# Designing a nanobody against a helical face of RaiA

The chosen site on RaiA, a bacterial ribosome-associated translation inhibitor, posed a problem of mixed chemistry. Its helices placed acidic and basic side chains beside small or nonpolar ones, so a binder had to cover the nonpolar surface while accommodating charges of both signs.

Target sequence: MDILIHSDGLVVKEDLRAAIEGKIGRVEQYAPRALRARVYLRKTSAHPSPRQYSVRVLCEVPGKDVSCEQYGEDVLSAVDIVAEKIERLLRKRKTDRLARRTRTARRK

Starting nanobody: EVQLVESGGGQVETGGSLRLSCQASGSISSIKFFAWFRQRPGKEREFVATIDVEGGGATYGSSVKGRFTISRDNAKSTVYLQMNSLKPEDTAVYYCYADRKGSYSWGQGTQVTVSS

Here is the predicted structure of the unmutated complex.
Amino acid sequence: MDILIHSDGLVVKEDLRAAIEGKIGRVEQYAPRALRARVYLRKTSAHPSPRQYSVRVLCEVPGKDVSCEQYGEDVLSAVDIVAEKIERLLRKRKTDRLARRTRTARRK
Amino acid sequence: EVQLVESGGGQVETGGSLRLSCQASGSISSIKFFAWFRQRPGKEREFVATIDVEGGGATYGSSVKGRFTISRDNAKSTVYLQMNSLKPEDTAVYYCYADRKGSYSWGQGTQVTVSS
Repeated sequence: MDILIHSDGLVVKEDLRAAIEGKIGRVEQYAPRALRARVYLRKTSAHPSPRQYSVRVLCEVPGKDVSCEQYGEDVLSAVDIVAEKIERLLRKRKTDRLARRTRTARRK
Repeated sequence: EVQLVESGGGQVETGGSLRLSCQASGSISSIKFFAWFRQRPGKEREFVATIDVEGGGATYGSSVKGRFTISRDNAKSTVYLQMNSLKPEDTAVYYCYADRKGSYSWGQGTQVTVSS
């Protein structure tokens, strides 16, 4: 899965880029057909605040894309939360499809 | 603090194999996943593979999928990268990476050189 990072209002240095790639890349195990993930980083305020940064991730998969957003006072923590949200959505999608197939298969 | 020490790098011919090791020490109980990154000559570090501490789920970069395998020793804090069907393009410094909520740690790297 390719990971594309877009930023507005902040510089994404190598260590931060690598950390984002690691945290977001691992969600591919729940979407093996994923083509890419787009990560949008934005500094929403010049001053420190609980919502100083916004992180949005769009996971591009065949069928319907998955998107989540998180605000935070620092980028790395917000990325962790977004990654957990994406993982939860992808796991739920898989579980819902399996449960639906099981109910259909039991029909007489 | 987490300390990471890589080993197993070296020189190998195209089509060969190498196995890298990464030993983790320090505050390792908080680590959520390990990864391998590499830095090819003149390029930025790029993602190679991840392995989750819980469950052992693994993911791979598209350029190494099917050729590299990341694994972990449950009894030791050791992560491995088995590299098969090596190509000259795989020549790089390979870095071990440990990730936890809000933080991360890097190893110092091990050189892999694939000759044609």

Residues are numbered sequentially along each chain, not by an antibody scheme. All structures and effects on binding described here were predicted computationally, and none was measured. In each round, swaps were made in the best nanobody so far, the incumbent, and the result was compared with it.

## Round 1: phenylalanine 33 to tyrosine, threonine 59 to serine

In CDR1, Phe33 rested on target Gly22, Lys23 and Arg26, while Thr59 in CDR2 lay against target Arg26, Glu28 and Gln29. The pair was strongly disfavored by the calculation, and the starting design stayed. No reliable pose emerged, and the effects of adding a hydroxyl and removing a methyl could not be separated.

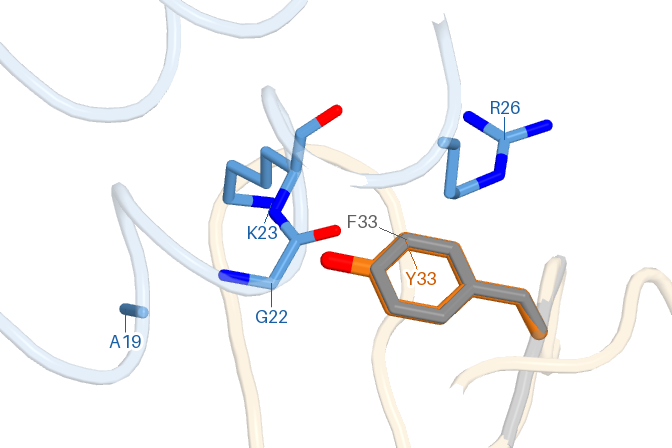
Phenylalanine 33 to tyrosine, with the old side chain in gray, the new one in orange, and target Ala19, Gly22, Lys23 and Arg26 in blue. Only one of the repeated predictions is pictured each time, with dashes for its possible hydrogen bonds; the text counts only contacts that most of the models share.

## Round 2: phenylalanine 33 to tryptophan, glycine 102 to alanine

Phe33 covered target Gly22, Lys23 and Arg26, and Gly102 in CDR3 made a backbone hydrogen bond to target Asp80. The variant was predicted to bind far better and became the incumbent.

Trp33 covered the same residues, while Ala102 kept the hydrogen bond and added packing against target Ser77. A broader ring may have suited the flat surface at the target's glycine, and a methyl may have filled a gap, but neither swap was tested alone.

Elsewhere, binder Arg45 reached target Ala18, the Ser103 backbone bonded to target Lys23, and binder Glu44 approached the like-charged target Glu14. Binder Lys32, Asp52 and Thr59 lost their contacts with target Glu84, Gln29 and Arg26, respectively.

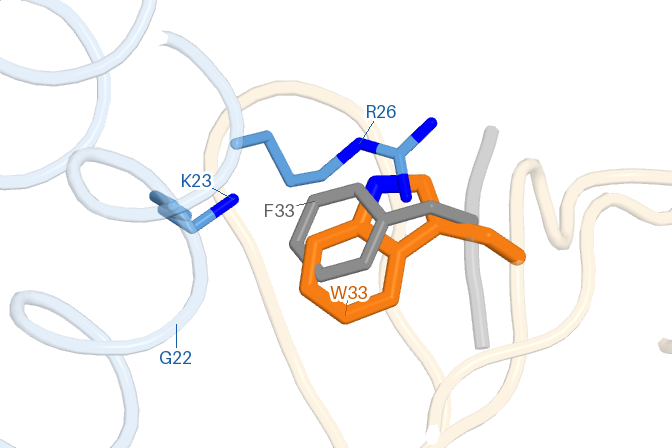
Phenylalanine 33 to tryptophan, beside target Gly22, Lys23 and Arg26.

## Round 3: serine 103 to leucine

Ser103 in CDR3 held target Lys23 through a backbone hydrogen bond. Leucine was predicted to destabilize the complex severely and was dropped. The nanobody could no longer be placed with confidence, which a backbone contact alone did not explain.

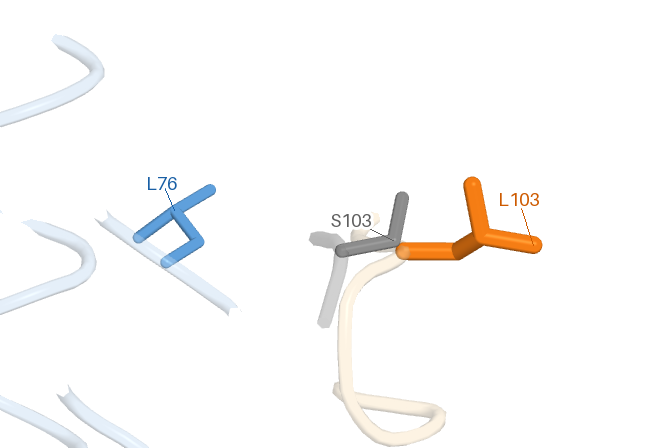
Serine 103 to leucine, near target Leu76.

## Round 4: serine 103 to tryptophan

The same serine, with its backbone bond to target Lys23, was replaced by a large aromatic residue. The swap was computed to be about neutral, so the incumbent stayed. Trp103 preserved the bond, and binder Lys101 gained a salt bridge to target Glu84. Bulk alone therefore seemed an unlikely reason for leucine's result.

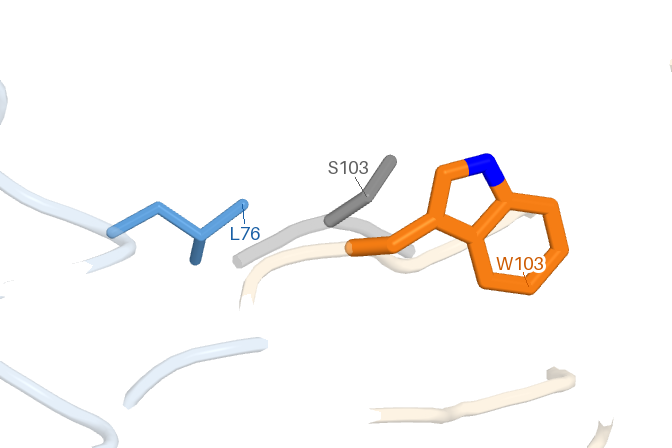
Serine 103 to tryptophan, near target Leu76.

## Round 5: serine 103 to tyrosine, tyrosine 104 to tryptophan

Ser103 bonded to target Lys23, and its CDR3 neighbor Tyr104 lay across target Asp15, Leu16, Ala19 and Leu76. Together the swaps were expected to hurt badly and were discarded. The prediction gave no dependable pose. Tryptophan may have fitted that patch poorly, but either swap could have been responsible.

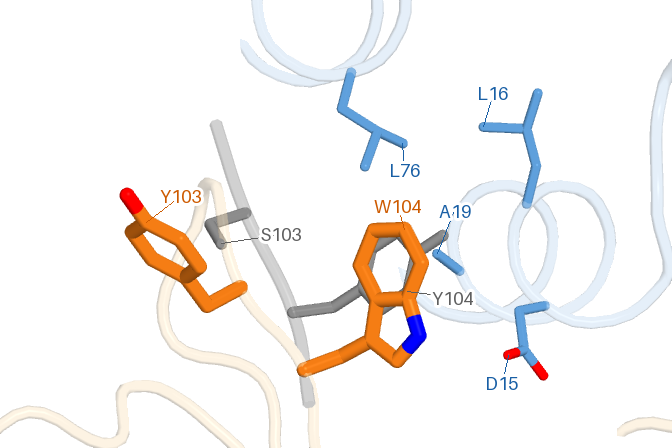
Tyrosine 104 to tryptophan and serine 103 to tyrosine, with target Asp15, Leu16, Ala19 and Leu76.

## Round 6: tyrosine 104 to phenylalanine

This swap removed only the hydroxyl from the ring that contacted target Asp15, Leu16, Ala19 and Leu76. It was computed to be highly unfavorable, and tyrosine was retained. The binding pose became uncertain. The hydroxyl appeared to matter, although no hydrogen bond had been identified to explain why.

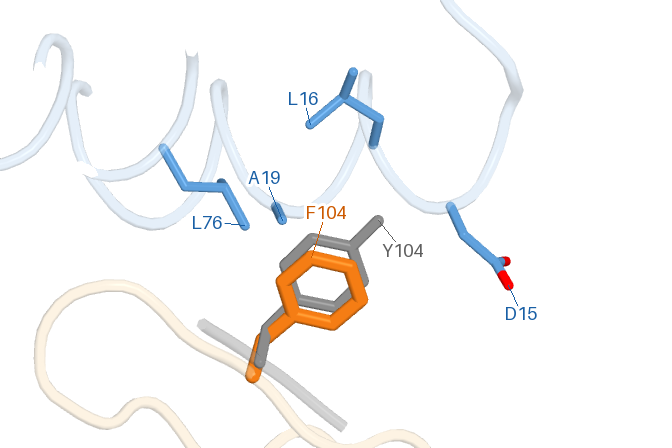
Tyrosine 104 to phenylalanine, beside target Asp15, Leu16, Ala19 and Leu76.

## Round 7: tyrosine 104 to glutamate

A carboxylate replaced the Tyr104 ring on the same largely nonpolar target patch. The variant was predicted to bind far worse and was set aside. It had no convincing pose. Glutamate probably gave up the ring's packing while bringing negative charge near target Asp15.

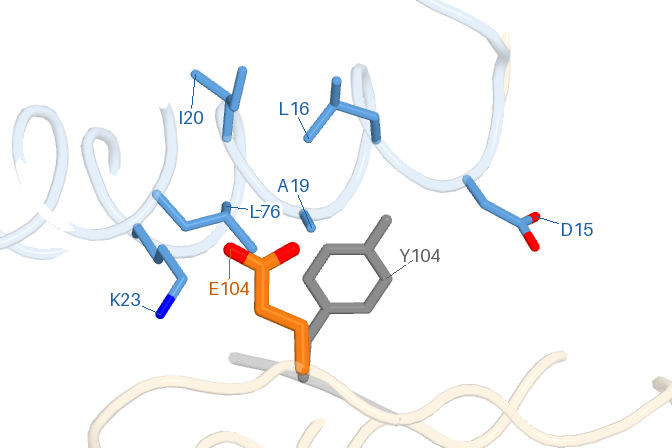
Tyrosine 104 to glutamate, laid onto the earlier design's pose, with target Asp15, Leu16, Ala19, Ile20, Lys23 and Leu76.

## Round 8: aspartate 52 to proline, serine 103 to alanine

Asp52 in CDR2 formed a salt bridge with target Arg26, and the Ser103 backbone bonded to target Lys23. The calculation heavily disfavored the pair, leaving the incumbent in place. No trustworthy pose was found. Proline removed the charge and could have distorted CDR2, though alanine's share was unknown.

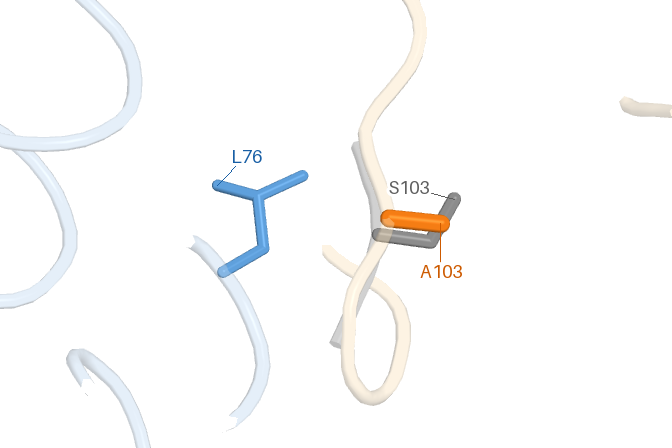
Serine 103 to alanine, near target Leu76.

## Round 9: lysine 32 to arginine

Lys32 in CDR1 had no persistent target contact in the incumbent. Arginine was predicted to stabilize the complex, and this variant became the new incumbent. Arg32 formed a salt bridge with target Asp80, although it also sat near the positive target Lys23. Its longer reach and broad guanidinium group probably engaged the carboxylate well enough to outweigh that repulsion.

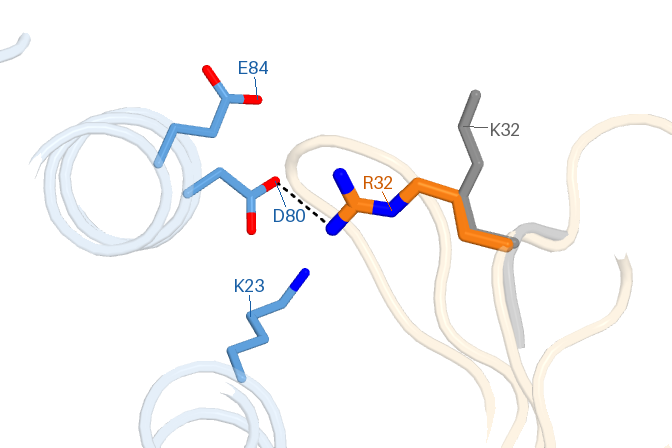
Lysine 32 to arginine, with target Lys23, Asp80 and Glu84.

## Round 10: aspartate 99 to tryptophan, lysine 101 to tyrosine

In CDR3, Asp99 lay against target Lys23 and formed a salt bridge with it, close to the like-charged target Asp80. Lys101 only grazed that aspartate. The two swaps were expected to hurt greatly and were not kept. The pose was unresolved. Losing the salt bridge was a plausible cause, but the swaps were not separated.

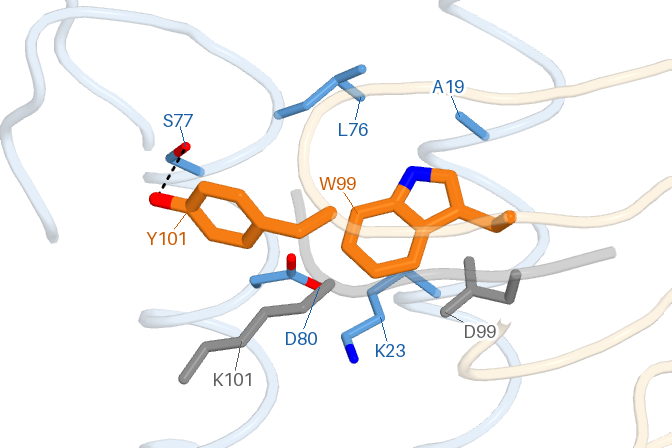
Aspartate 99 to tryptophan and lysine 101 to tyrosine, with target Ala19, Lys23, Leu76, Ser77 and Asp80.

## Round 11: aspartate 52 to glutamate, arginine 100 to leucine

Asp52 paired with target Arg26, and Arg100 in CDR3 made a backbone hydrogen bond to target Lys23. This variant was predicted to bind worse, so the incumbent stood. Glu52 and Leu100 preserved both interactions, but binder Thr50 lost its hydrogen bond to target Arg26. The longer acid may have shifted that arginine, though an effect of leucine could not be excluded.

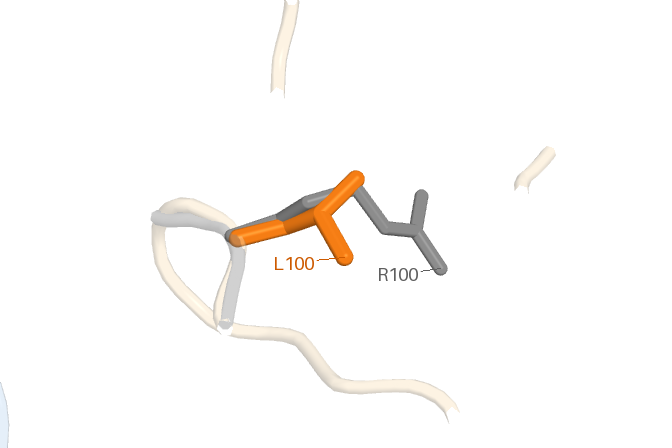
Arginine 100 to leucine, with no target residue close enough to be drawn.

## Round 12: threonine 50 to valine

Thr50 in CDR2 hydrogen-bonded to target Arg26, and valine offered a similar shape without the hydroxyl. The swap was computed to be very unfavorable and was rejected. Val50 merely packed against the arginine. In the framework, Glu44 lost its packing on target Arg17, and Arg45 lost both its backbone bond to that residue and its packing on target Ala18. The hydroxyl thus seemed to help seat the wider interface.

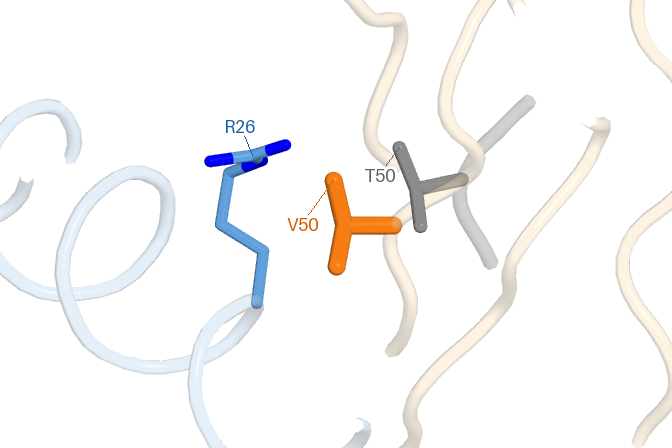
Threonine 50 to valine, beside target Arg26.

## Round 13: arginine 32 to lysine, serine 103 to arginine

Arg32 bridged to target Asp80 near target Lys23, to which the Ser103 backbone bonded. The combination was predicted to destabilize the complex greatly and was dropped. No reliable pose remained. Since Lys32 had supported a pose earlier, Arg103 probably contributed, perhaps by adding positive charge near the target lysine.

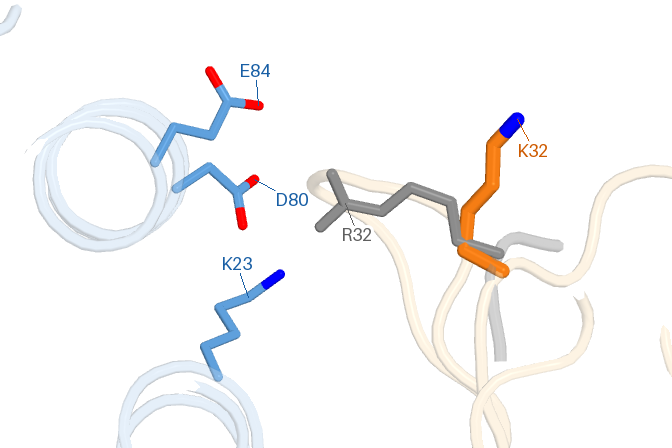
Arginine 32 to lysine, with target Lys23, Asp80 and Glu84.

## Round 14: aspartate 99 to glutamate, tyrosine 104 to serine

Asp99 paired with target Lys23, while Tyr104 covered target Asp15, Leu16, Ala19 and Leu76. The variant was strongly disfavored by the calculation and was discarded. Its placement was uncertain. Losing the ring could have been enough, given the earlier swaps at 104, so this round said little about glutamate at 99.

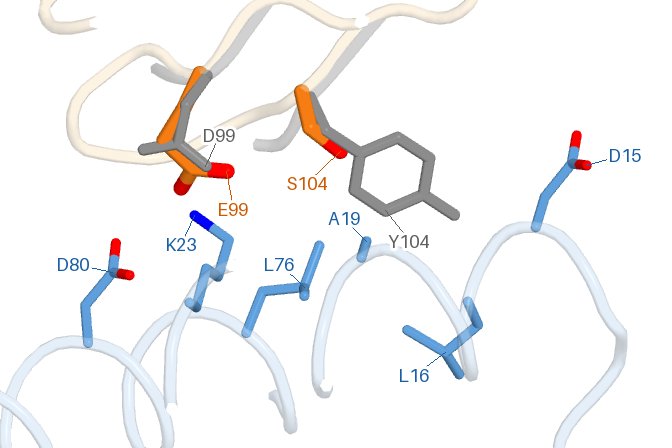
Tyrosine 104 to serine and aspartate 99 to glutamate, laid onto the earlier design's pose, with target Asp15, Leu16, Ala19, Lys23, Leu76 and Asp80.

## Round 15: arginine 32 to tyrosine, tyrosine 104 to phenylalanine

Arg32 supplied the salt bridge to target Asp80, and Tyr104 sat on the patch around target Ala19 and Leu76. The pair was predicted to bind much worse, and the incumbent held. There was no credible pose. Phe104 alone had done the same in round 6, so the effect of Tyr32 remained unclear.

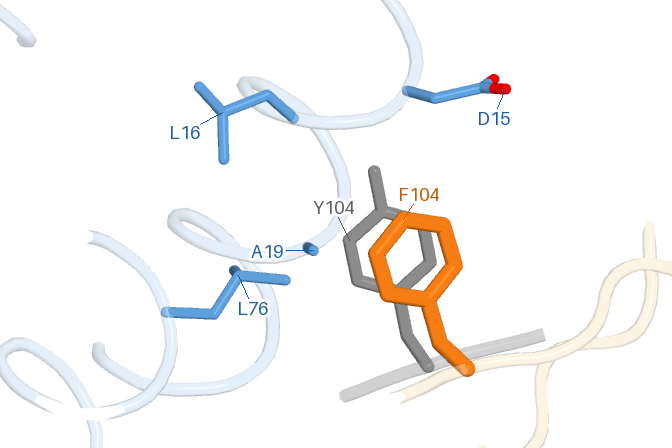
Tyrosine 104 to phenylalanine, beside target Asp15, Leu16, Ala19 and Leu76.

## Round 16: arginine 32 to proline

Proline replaced the arginine that paired with target Asp80 near target Lys23. It was expected to hurt severely and was not adopted. The prediction did not settle on a pose. Besides removing the salt bridge, proline may have constrained the CDR1 backbone next to Trp33.

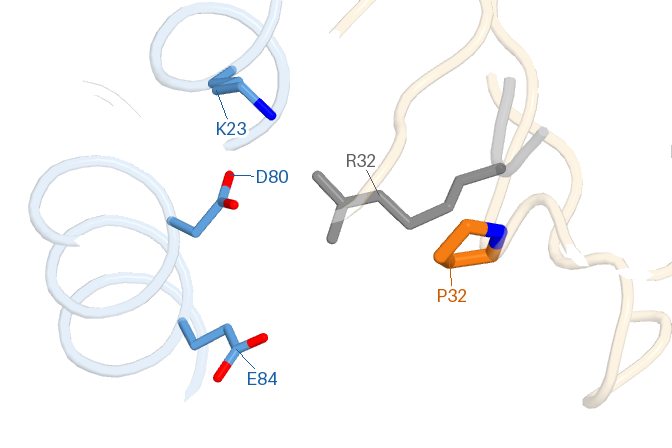
Arginine 32 to proline, with target Lys23, Asp80 and Glu84.

## Round 17: arginine 32 to serine

Here a small polar residue replaced the binder's Arg32, the partner of target Asp80. The swap was computed to be highly unfavorable, and arginine stayed. Ser32 made no lasting target contact. Lysine had also lacked one yet cost less, which suggested that positive charge helped here even without a steady salt bridge.

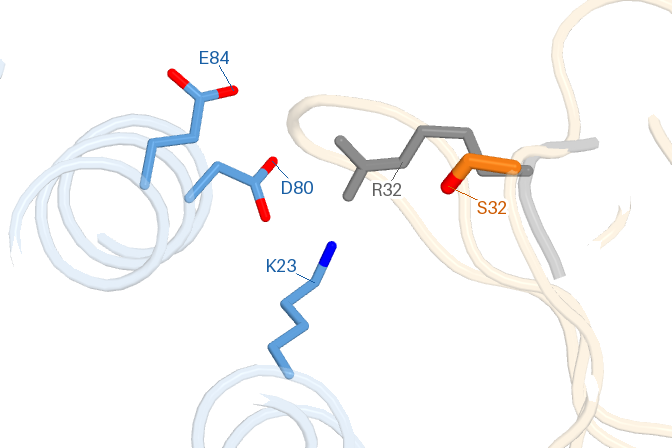
Arginine 32 to serine, with target Lys23, Asp80 and Glu84.

## Round 18: aspartate 99 to leucine

Asp99 formed a salt bridge with target Lys23 while lying near target Asp80, and leucine removed its charge with a modest change in size. This was predicted to destabilize the complex sharply and was rejected. No dependable pose resulted. Attraction to the lysine apparently mattered more than repulsion from the nearby acid.

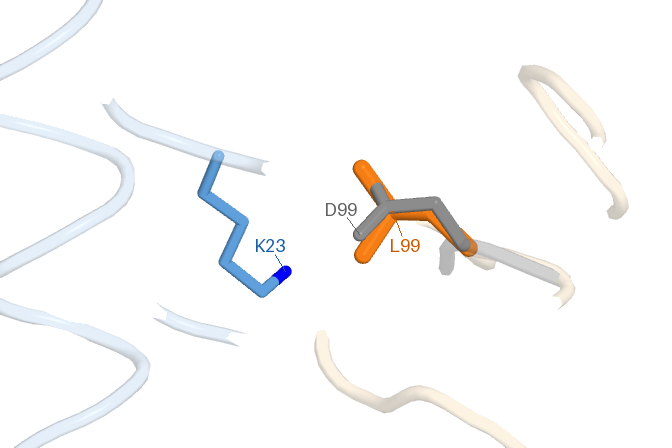
Aspartate 99 to leucine, laid onto the earlier design's pose, beside target Lys23.

## Round 19: aspartate 99 to tyrosine

A ring bearing a hydroxyl replaced the carboxylate that paired with target Lys23. The calculation strongly disfavored it, and the incumbent remained. The pose was again uncertain, suggesting that a bulky, neutral hydrogen-bonding group could not substitute for the short acid.

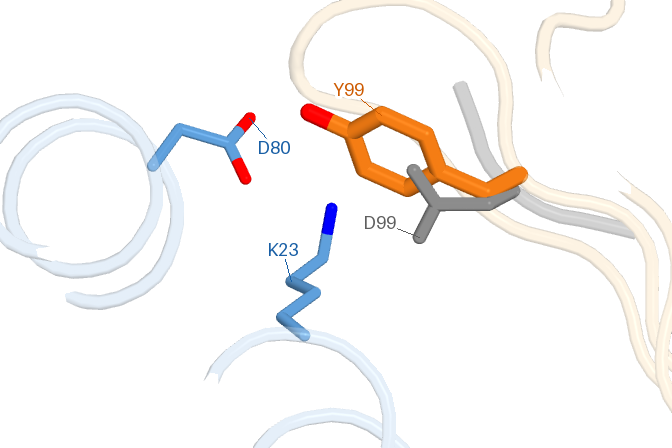
Aspartate 99 to tyrosine, laid onto the earlier design's pose, with target Lys23 and Asp80.

## The resulting design

The best design came from round 9 and carried lysine 32 to arginine, phenylalanine 33 to tryptophan and glycine 102 to alanine. It had a confidently modelled interface and was predicted to bind far better than the starting nanobody.

Final sequence: EVQLVESGGGQVETGGSLRLSCQASGSISSIRWFAWFRQRPGKEREFVATIDVEGGGATYGSSVKGRFTISRDNAKSTVYLQMNSLKPEDTAVYYCYADRKASYSWGQGTQVTVSS

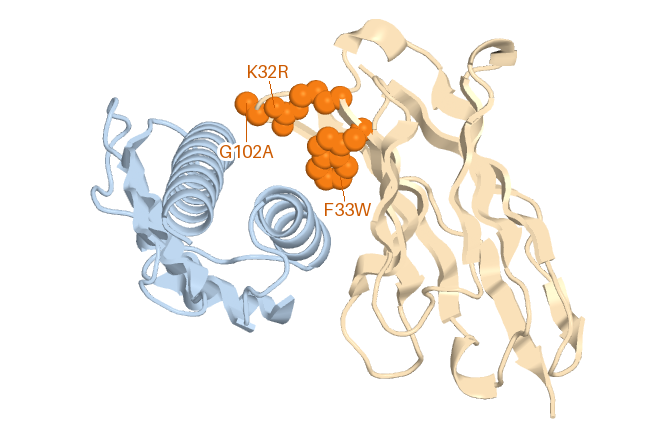
The final complex, with the target in pale blue, the binder in pale orange, and side chains that differ from the start as orange spheres.

## What this target wants from a binder

The predictions favored specific polar partners for the target's charges: binder Arg32 for target Asp80, binder Asp99 for target Lys23, and binder Thr50 and Asp52 for target Arg26. Backbone hydrogen bonds from binder positions 100, 102 and 103 also tied CDR3 to target Lys23 and Asp80.

For packing, they favored binder Tyr104, hydroxyl included, on target Asp15, Leu16, Ala19 and Leu76. Binder Trp33 over target Gly22, Lys23 and Arg26 and binder Ala102 against target Ser77 were supported only as a pair. Binder Phe37, Glu44, Arg45, Tyr97 and Trp106 covered the target helix from Glu14 to Ala19 but were never varied.

The predictions argued against removing the charge at binder positions 32 or 99, removing the hydroxyl at 50, or replacing the tyrosine at 104. Position 103 tolerated tryptophan without gain but not leucine, so serine remained the cautious choice. Similar shape was no guarantee on this surface, where losing a single hydroxyl could sharply weaken predicted binding.